# Tuning a nanobody against an MmcQ/YjbR family protein

Target, a bacterial MmcQ/YjbR family DNA-binding protein: MTPAAFRKLALSHHETEERQHMNHPDFRVAGKIFATLGYPDKTRGMVKLSPEDQHYFSKDYPDIFIPVKGAWGRRGATSVQLKAAKKEVLAKAIAAAWRNVAPRRLVQPKNST

Starting nanobody binder, numbered sequentially along its chain: QVQLQESGGGLVQPGGSLRLSCAASGFTISGYTLGWFRQAPGKEREFVAASDSDGIYTNYADSVKGRFTISTDNAKNTVYLQMNSLNSGDTAVYYCAASDQRYAYLTEPEDYDYWGQGTQVTVSS

Computed backbone of the complex, before any changes:
């Protein structure tokens, strides 16, 4: 997947806005970052997953989703290898990140447990 | 209650060094983004440096790269700013800040949730 495709997927979510600083886009819901592009380089993105979701994605897709180092990674920050990521998997990871960060008023428990 | 308290400011000669400390209480710095900002009289608060709590992911303003080093001590719940080769342009009130957002490019003041009261650094010229 390309950075443009990642960007499109991130911006498809309710109340999502893009900001940029130092040529590094970030994607926010209610002012809080759930995804970024271009860190540490232009081949990668990042998604802020719950530790549970991070385990799932990193276990099932270890060539795509790699926990970042240190305490950020232990709290769910997950690197995304863009070239290896397919649309369906990336869309699921971005949606999981958005749900992890979004205010409860935006995350409605319809058809989920 | 969450508090950040800076210390270590003072008067220093050009070319000198100073180390600022920021002690956190009411939360653990582990997993936060820790930042330093500064404000000279009549200017806006500007970004200086940011780091994760483990020192793995750091970012610096261009004006301080190679002269300033941000660091942390998780056991002391403290973040530091080592300032070397100081010049008159570094004279400002320095503020410590923290955010629960996990990203080193948090360079805007509104990205940070917790702020210290500031410590004055004066470089005599």
């Amino acid at each position: 997947m390309t950075p443009a495709a990642f960007r499109k997927l991130a911006l498809s979510h309710h109340e999502t806005e893009e900001r940029q600083h130092m040529n590094h886009p970030d994607f926010r819901v209610a002012g809080k970052i759930f995804a970024t592009l271009g860190y540490p380089d232009k081949t990668r993105g990042m998604v802020k997953l719950s530790p549970e979701d991070q385990h799932y994605f990193s276990k099932d897709y270890p060539d795509i989703f790699i926990p970042v180092k240190g305490a950020w990674g232990r709290r769910g920050a997950t690197s995304v290898q863009l070239k290896a990521a397919k649309k369906e998997v990336l869309a699921k990871a971005i949606a999981a990140a958005w749900r992890n960060v979004a205010p409860r008023r935006l995350v409605q428990p319809k058809n989920s447990t | 209650q969450v508090q950040l308290q800076e210390s270590g400011g003072g008067l220093v000669q050009p070319g000198g060094s100073l180390r600022l400390s920021c002690a956190a209480s009411g939360f653990t710095i582990s997993g936060y983004t820790l930042g330093w900002f500064r404000q000279a009289p009549g200017k806006e608060r500007e970004f200086v440096a940011a780091s994760d709590s483990d020192g793995i992911y750091t970012n610096y303003a261009d004006s301080v790269k190679g002269r300033f080093t941000i660091s942390t001590d998780n056991a002391k719940n403290t973040v530091y700013l080592q300032m070397n080769s100081l010049n008159s342009g570094d004279t400002a009130v320095y503020y410590c800040a923290a955010s629960d957002q996990r990203y080193a490019y948090l360079t805007e003041p509104e990205d940070y949730d917790y702020w210290g009261q500031g410590t004055q650094v004066t470089v005599s010229s």

All structures and effects on binding here are computed predictions, not measurements.

## 1. Y105F

Problem: Would you predict stronger or weaker binding with Y105F?

Solution: Neither. In the binder's CDR3 loop, Phe105 packs against the target's Met22, His24 and Tyr39 just as Tyr105 does, so the hydroxyl seems dispensable. The parent sequence, meaning the best design so far, is unchanged.

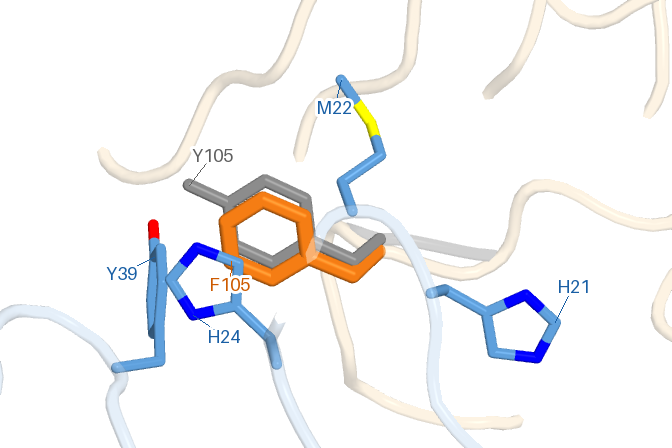
Y105F (old side chain gray, new orange) beside target His21, Met22, His24 and Tyr39 (blue). Only one of the repeated predictions is pictured each time, with dashes for its possible hydrogen bonds; a bond that most other predictions lack is treated as absent in the text.

## 2. S53V

Problem: Does S53V affect predicted binding?

Solution: It seems to: binding weakens. Ser53 in CDR2 only grazes the target's Ala71, yet the mutant has no reliably modelled pose. That faint contact does not explain the loss. Serine stays.

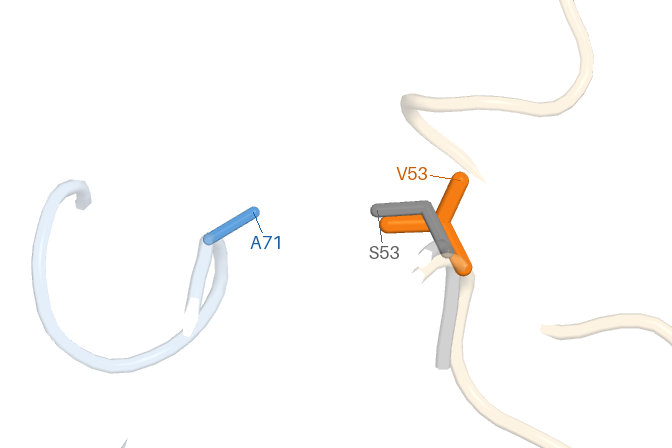
S53V beside target Ala71.

## 3. S30A

Problem: Is the S30A mutant expected to keep, gain or lose binding?

Solution: It likely keeps it. This CDR1 position makes a backbone hydrogen bond with the target's Arg75, which alanine preserves. The parent sequence stands.

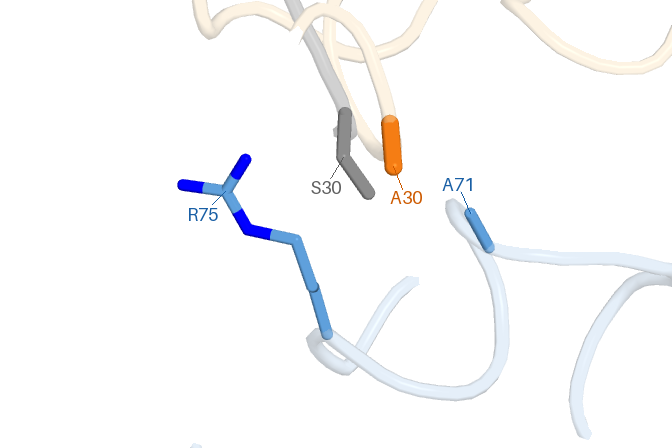
S30A beside target Ala71 and Arg75.

## 4. Y57K

Problem: Would Y57K make a stronger or weaker binder in the model?

Solution: Far weaker, with no dependable pose. Tyr57 in CDR2 rests against the target's Tyr39, Val68, Lys69 and Trp72 and hydrogen-bonds to the Lys69 backbone. Lysine probably fills this largely hydrophobic site poorly and brings a positive charge near Lys69. Tyrosine stays.

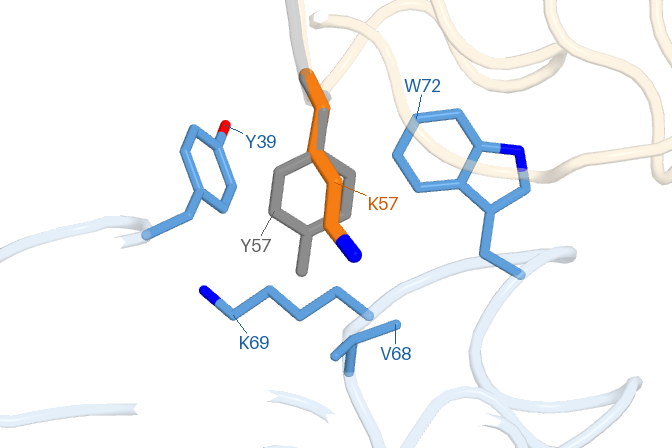
Y57K, laid onto the parent's pose, with target Tyr39, Val68, Lys69 and Trp72.

## 5. Y103T

Problem: Does Y103T alter computed binding?

Solution: It doesn't appear to. Tyr103 in CDR3 hydrogen-bonds to the target's His24 backbone and packs against Ile33 and Thr36, whereas threonine merely brushes Ile33 and Trp72. The contacts leave this tolerance unexplained. The parent sequence stands.

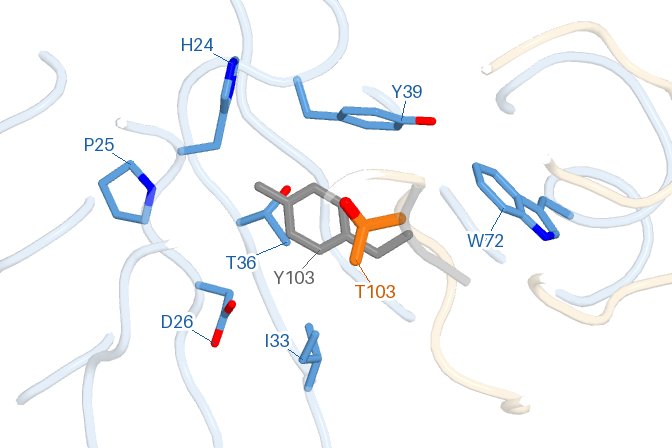
Y103T near target His24, Ile33, Thr36 and Trp72.

## 6. S30D

Problem: Should the S30D mutant keep, gain or lose predicted binding?

Solution: It likely gains. Asp30 retains the backbone hydrogen bond and adds salt bridges to the target's helical Arg74 and Arg75. Since alanine made no difference, the negative charge is the probable cause. S30D enters the parent sequence.

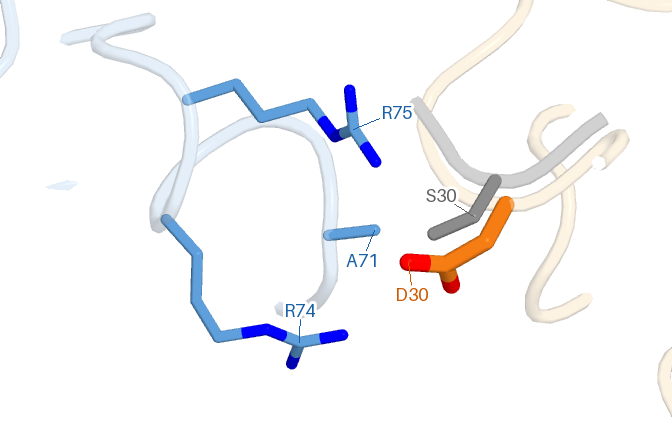
S30D beside target Arg74 and Arg75.

## 7. I56L

Problem: With I56L, would you expect a stronger or weaker binder?

Solution: Neither; predicted binding is comparable. Both hydrophobic side chains lie against the target's Lys69 from CDR2, suggesting that their branching matters little. Isoleucine stays.

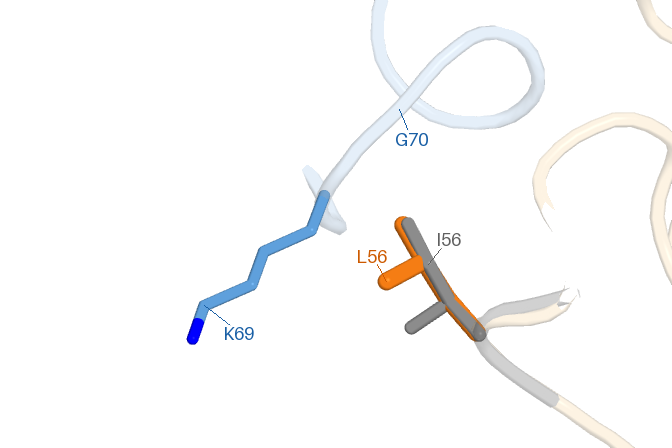
I56L beside target Lys69 and Gly70.

## 8. G31D/Y105F

Problem: Does G31D/Y105F affect modelled binding?

Solution: Apparently not. Gly31 in CDR1 only skims the target, while Asp31 packs and forms a salt bridge with target Arg75. Binder Asp100 also gains a bridge to target Lys32. However, Asp30 loses its bonds to both arginines, and Phe105 lacks the hydrogen bond that Tyr105 makes to target His24 in this parent. Gains and losses may cancel. Neither substitution is kept.

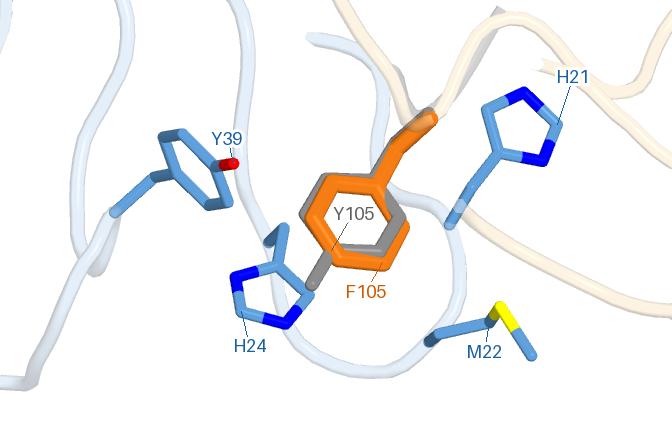
The Y105F substitution of G31D/Y105F, with target Met22, His24 and Tyr39.

## 9. Q101Y

Problem: Is the Q101Y mutant expected to keep, gain or lose binding?

Solution: It likely loses a great deal. Both CDR3 residues pack against the target's Lys32 and Ile33, but only glutamine hydrogen-bonds to the Ile33 backbone. Binder Tyr32 also loses its backbone bond to target Trp72, and Tyr103 its packing on Ile33. The bulky ring may unsettle the surrounding interface. Glutamine stays.

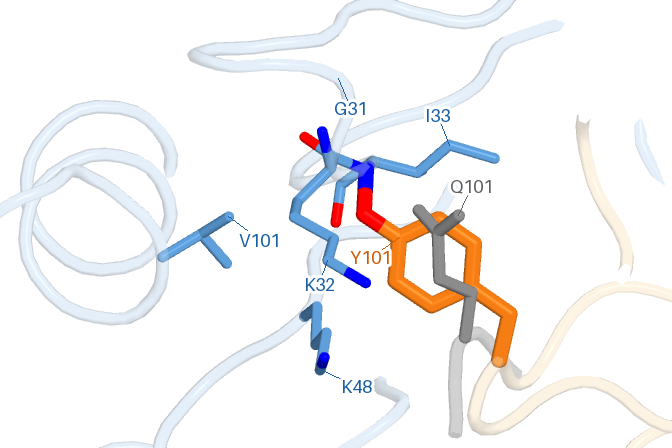
Q101Y near target Lys32, Ile33 and Lys48.

## 10. Y57F/D113N

Problem: Would Y57F/D113N give stronger or weaker predicted binding?

Solution: Neither. Phe57 loses the contacts with target Lys69 but packs against Tyr39, Val68 and Trp72. In CDR3, Asn113 gives up the salt bridge to target Lys32, and Tyr103 loses packing on Tyr39. Given the lysine result, the ring at 57 seems more important than its hydroxyl. The parent sequence stands.

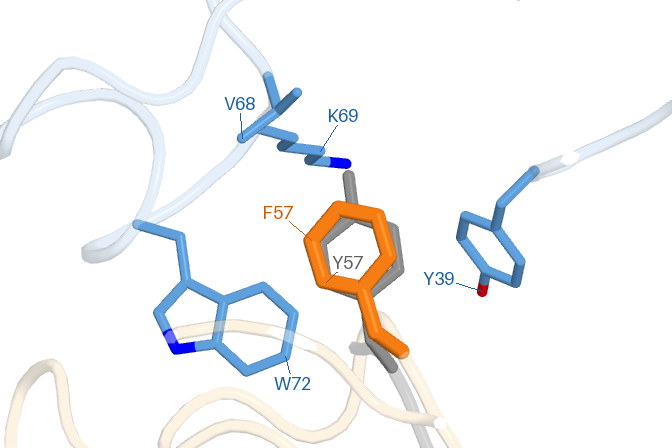
The Y57F substitution of Y57F/D113N, with target Tyr39, Val68, Lys69 and Trp72.

## 11. R102M

Problem: Does R102M change predicted binding?

Solution: It seems to: binding improves. Arg102 in CDR3 packs against the target's Trp72 and Arg75, but holds its positive charge close to Lys48 and Arg75. Neutral methionine packs against all three and Ala77, probably relieving repulsion. Binder Gly31 gains backbone hydrogen bonds with Trp72 and Arg75, and Asp100 gains one with Arg75, although Asp30 loses its bonds to Arg75. R102M joins the parent sequence.

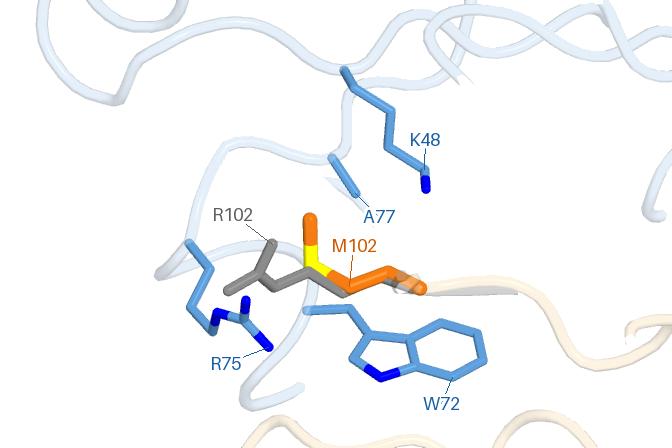
R102M among target Lys48, Trp72, Arg75 and Ala77.

## 12. Y105F

Problem: With Met102 in place, is the Y105F mutant expected to keep, gain or lose binding?

Solution: It likely keeps it. The hydrogen bond to target His24 disappears, but the ring still meets Met22, His24 and Tyr39. The parent sequence stands.

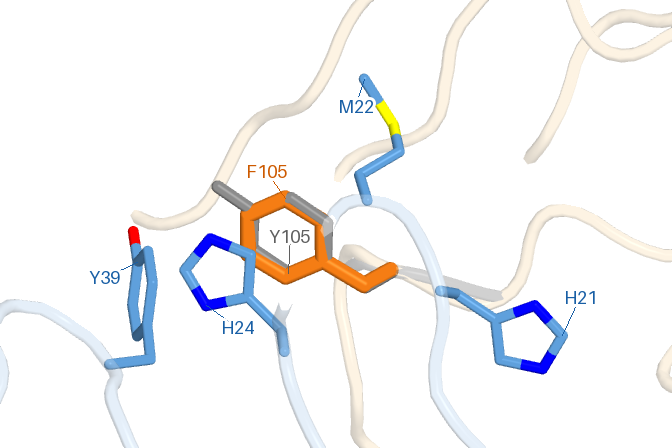
Y105F beside target Met22, His24 and Tyr39.

## 13. I56K

Problem: Would you predict a stronger or weaker binder with I56K?

Solution: Weaker. Lys56 still packs against the target's Lys69 and also reaches Gly70. Because uncharged leucine is tolerated, repulsion between the lysines is a plausible cause. Isoleucine stays.

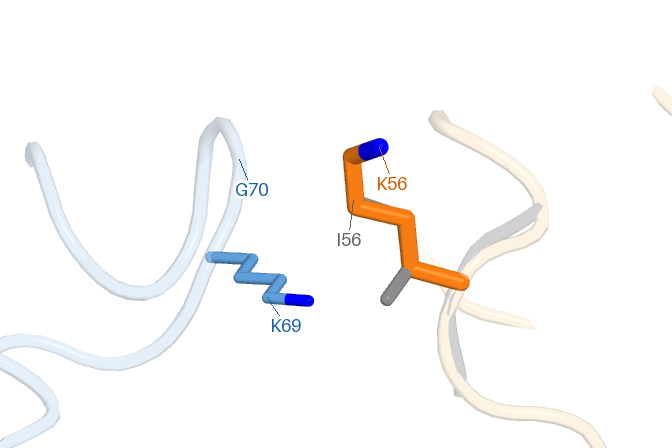
I56K beside target Lys69 and Gly70.

## 14. A104Q/Y105F

Problem: Does A104Q/Y105F affect computed binding?

Solution: It seems to: binding improves. Like alanine, Gln104 in CDR3 only grazes the target's Tyr39 and Trp72. Phe105 keeps its packing against His24 and Tyr39 but loses Met22 and the His24 hydrogen bond. The contacts do not explain the gain. Y105F alone is neutral in this parent, pointing to Gln104 or the combination. Both substitutions enter the parent sequence.

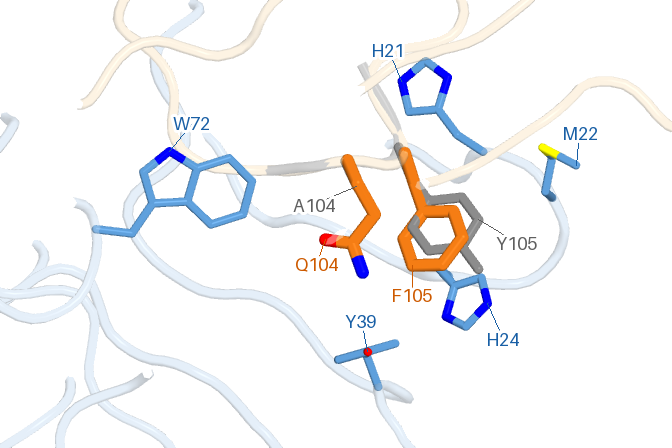
A104Q/Y105F near target Met22, His24, Tyr39 and Trp72.

## 15. L106I

Problem: Should the L106I mutant keep, gain or lose predicted binding?

Solution: It likely keeps it. Either CDR3 side chain makes only glancing contact with the target's Arg28 and Ile33. Binder Thr107 loses its packing against target Met22 at no evident cost. Leucine stays.

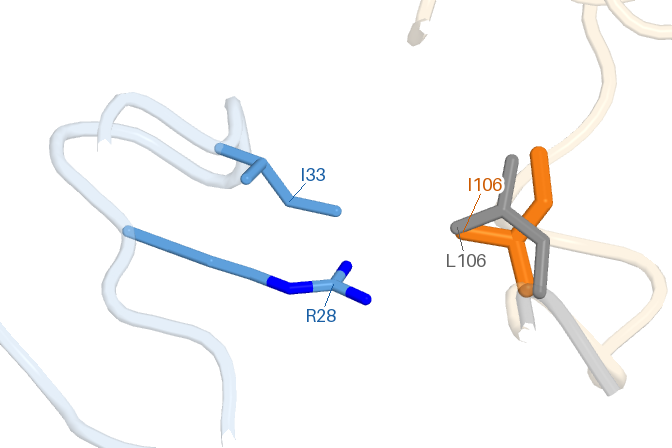
L106I near target Arg28 and Ile33.

## 16. D30E

Problem: Would D30E make a stronger or weaker binder in the model?

Solution: Neither. The longer glutamate preserves the salt bridge to the target's Arg74, suggesting that charge matters more than length. Aspartate stays.

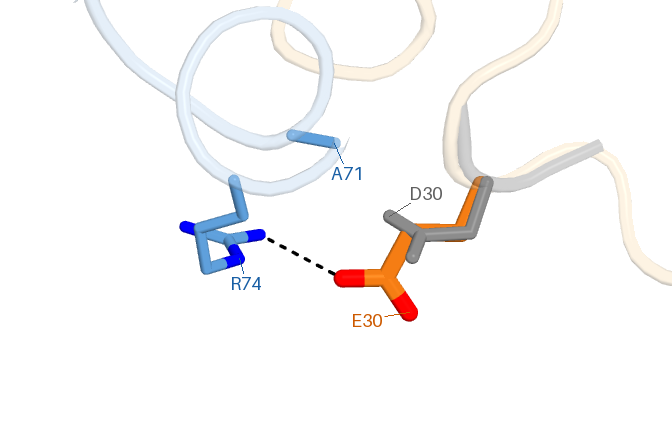
D30E beside target Ala71 and Arg74.

## What this target wants from a binder

The best design carries S30D/R102M/A104Q/Y105F. It has a confidently modelled interface and is predicted to bind far better than the starting nanobody.

Final sequence: QVQLQESGGGLVQPGGSLRLSCAASGFTIDGYTLGWFRQAPGKEREFVAASDSDGIYTNYADSVKGRFTISTDNAKNTVYLQMNSLNSGDTAVYYCAASDQMYQFLTEPEDYDYWGQGTQVTVSS

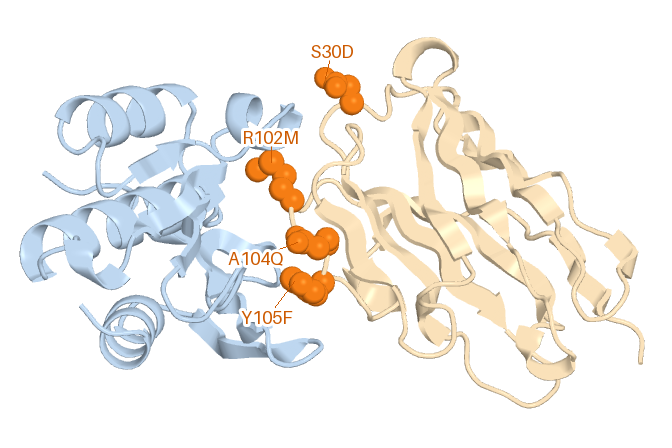
The final complex, with the target pale blue, the binder pale orange and the substituted side chains as orange spheres.

The predictions favor a binder that surrounds the target's Trp72 and respects the positive charges nearby. They favor an acidic residue at binder position 30, facing Arg74, and uncharged methionine at 102, between Lys48 and Arg75. In CDR2, they favor isoleucine or leucine at 56 and an aromatic ring at 57, against Tyr39, Val68 and Trp72.

In CDR3, they favor Gln101, bonded to the target's Ile33 backbone, and Gln104 paired with Phe105, whose ring meets His24 and Tyr39. Positions 103 and 106 tolerate the substitutions tried. Binder Glu110 and Asp111 form salt bridges to target Arg19, and Asp111 also to Arg28, though their importance is untested.

The predictions disfavor positive charge at binder positions 56, 57 and 102, tyrosine at 101 and valine at 53.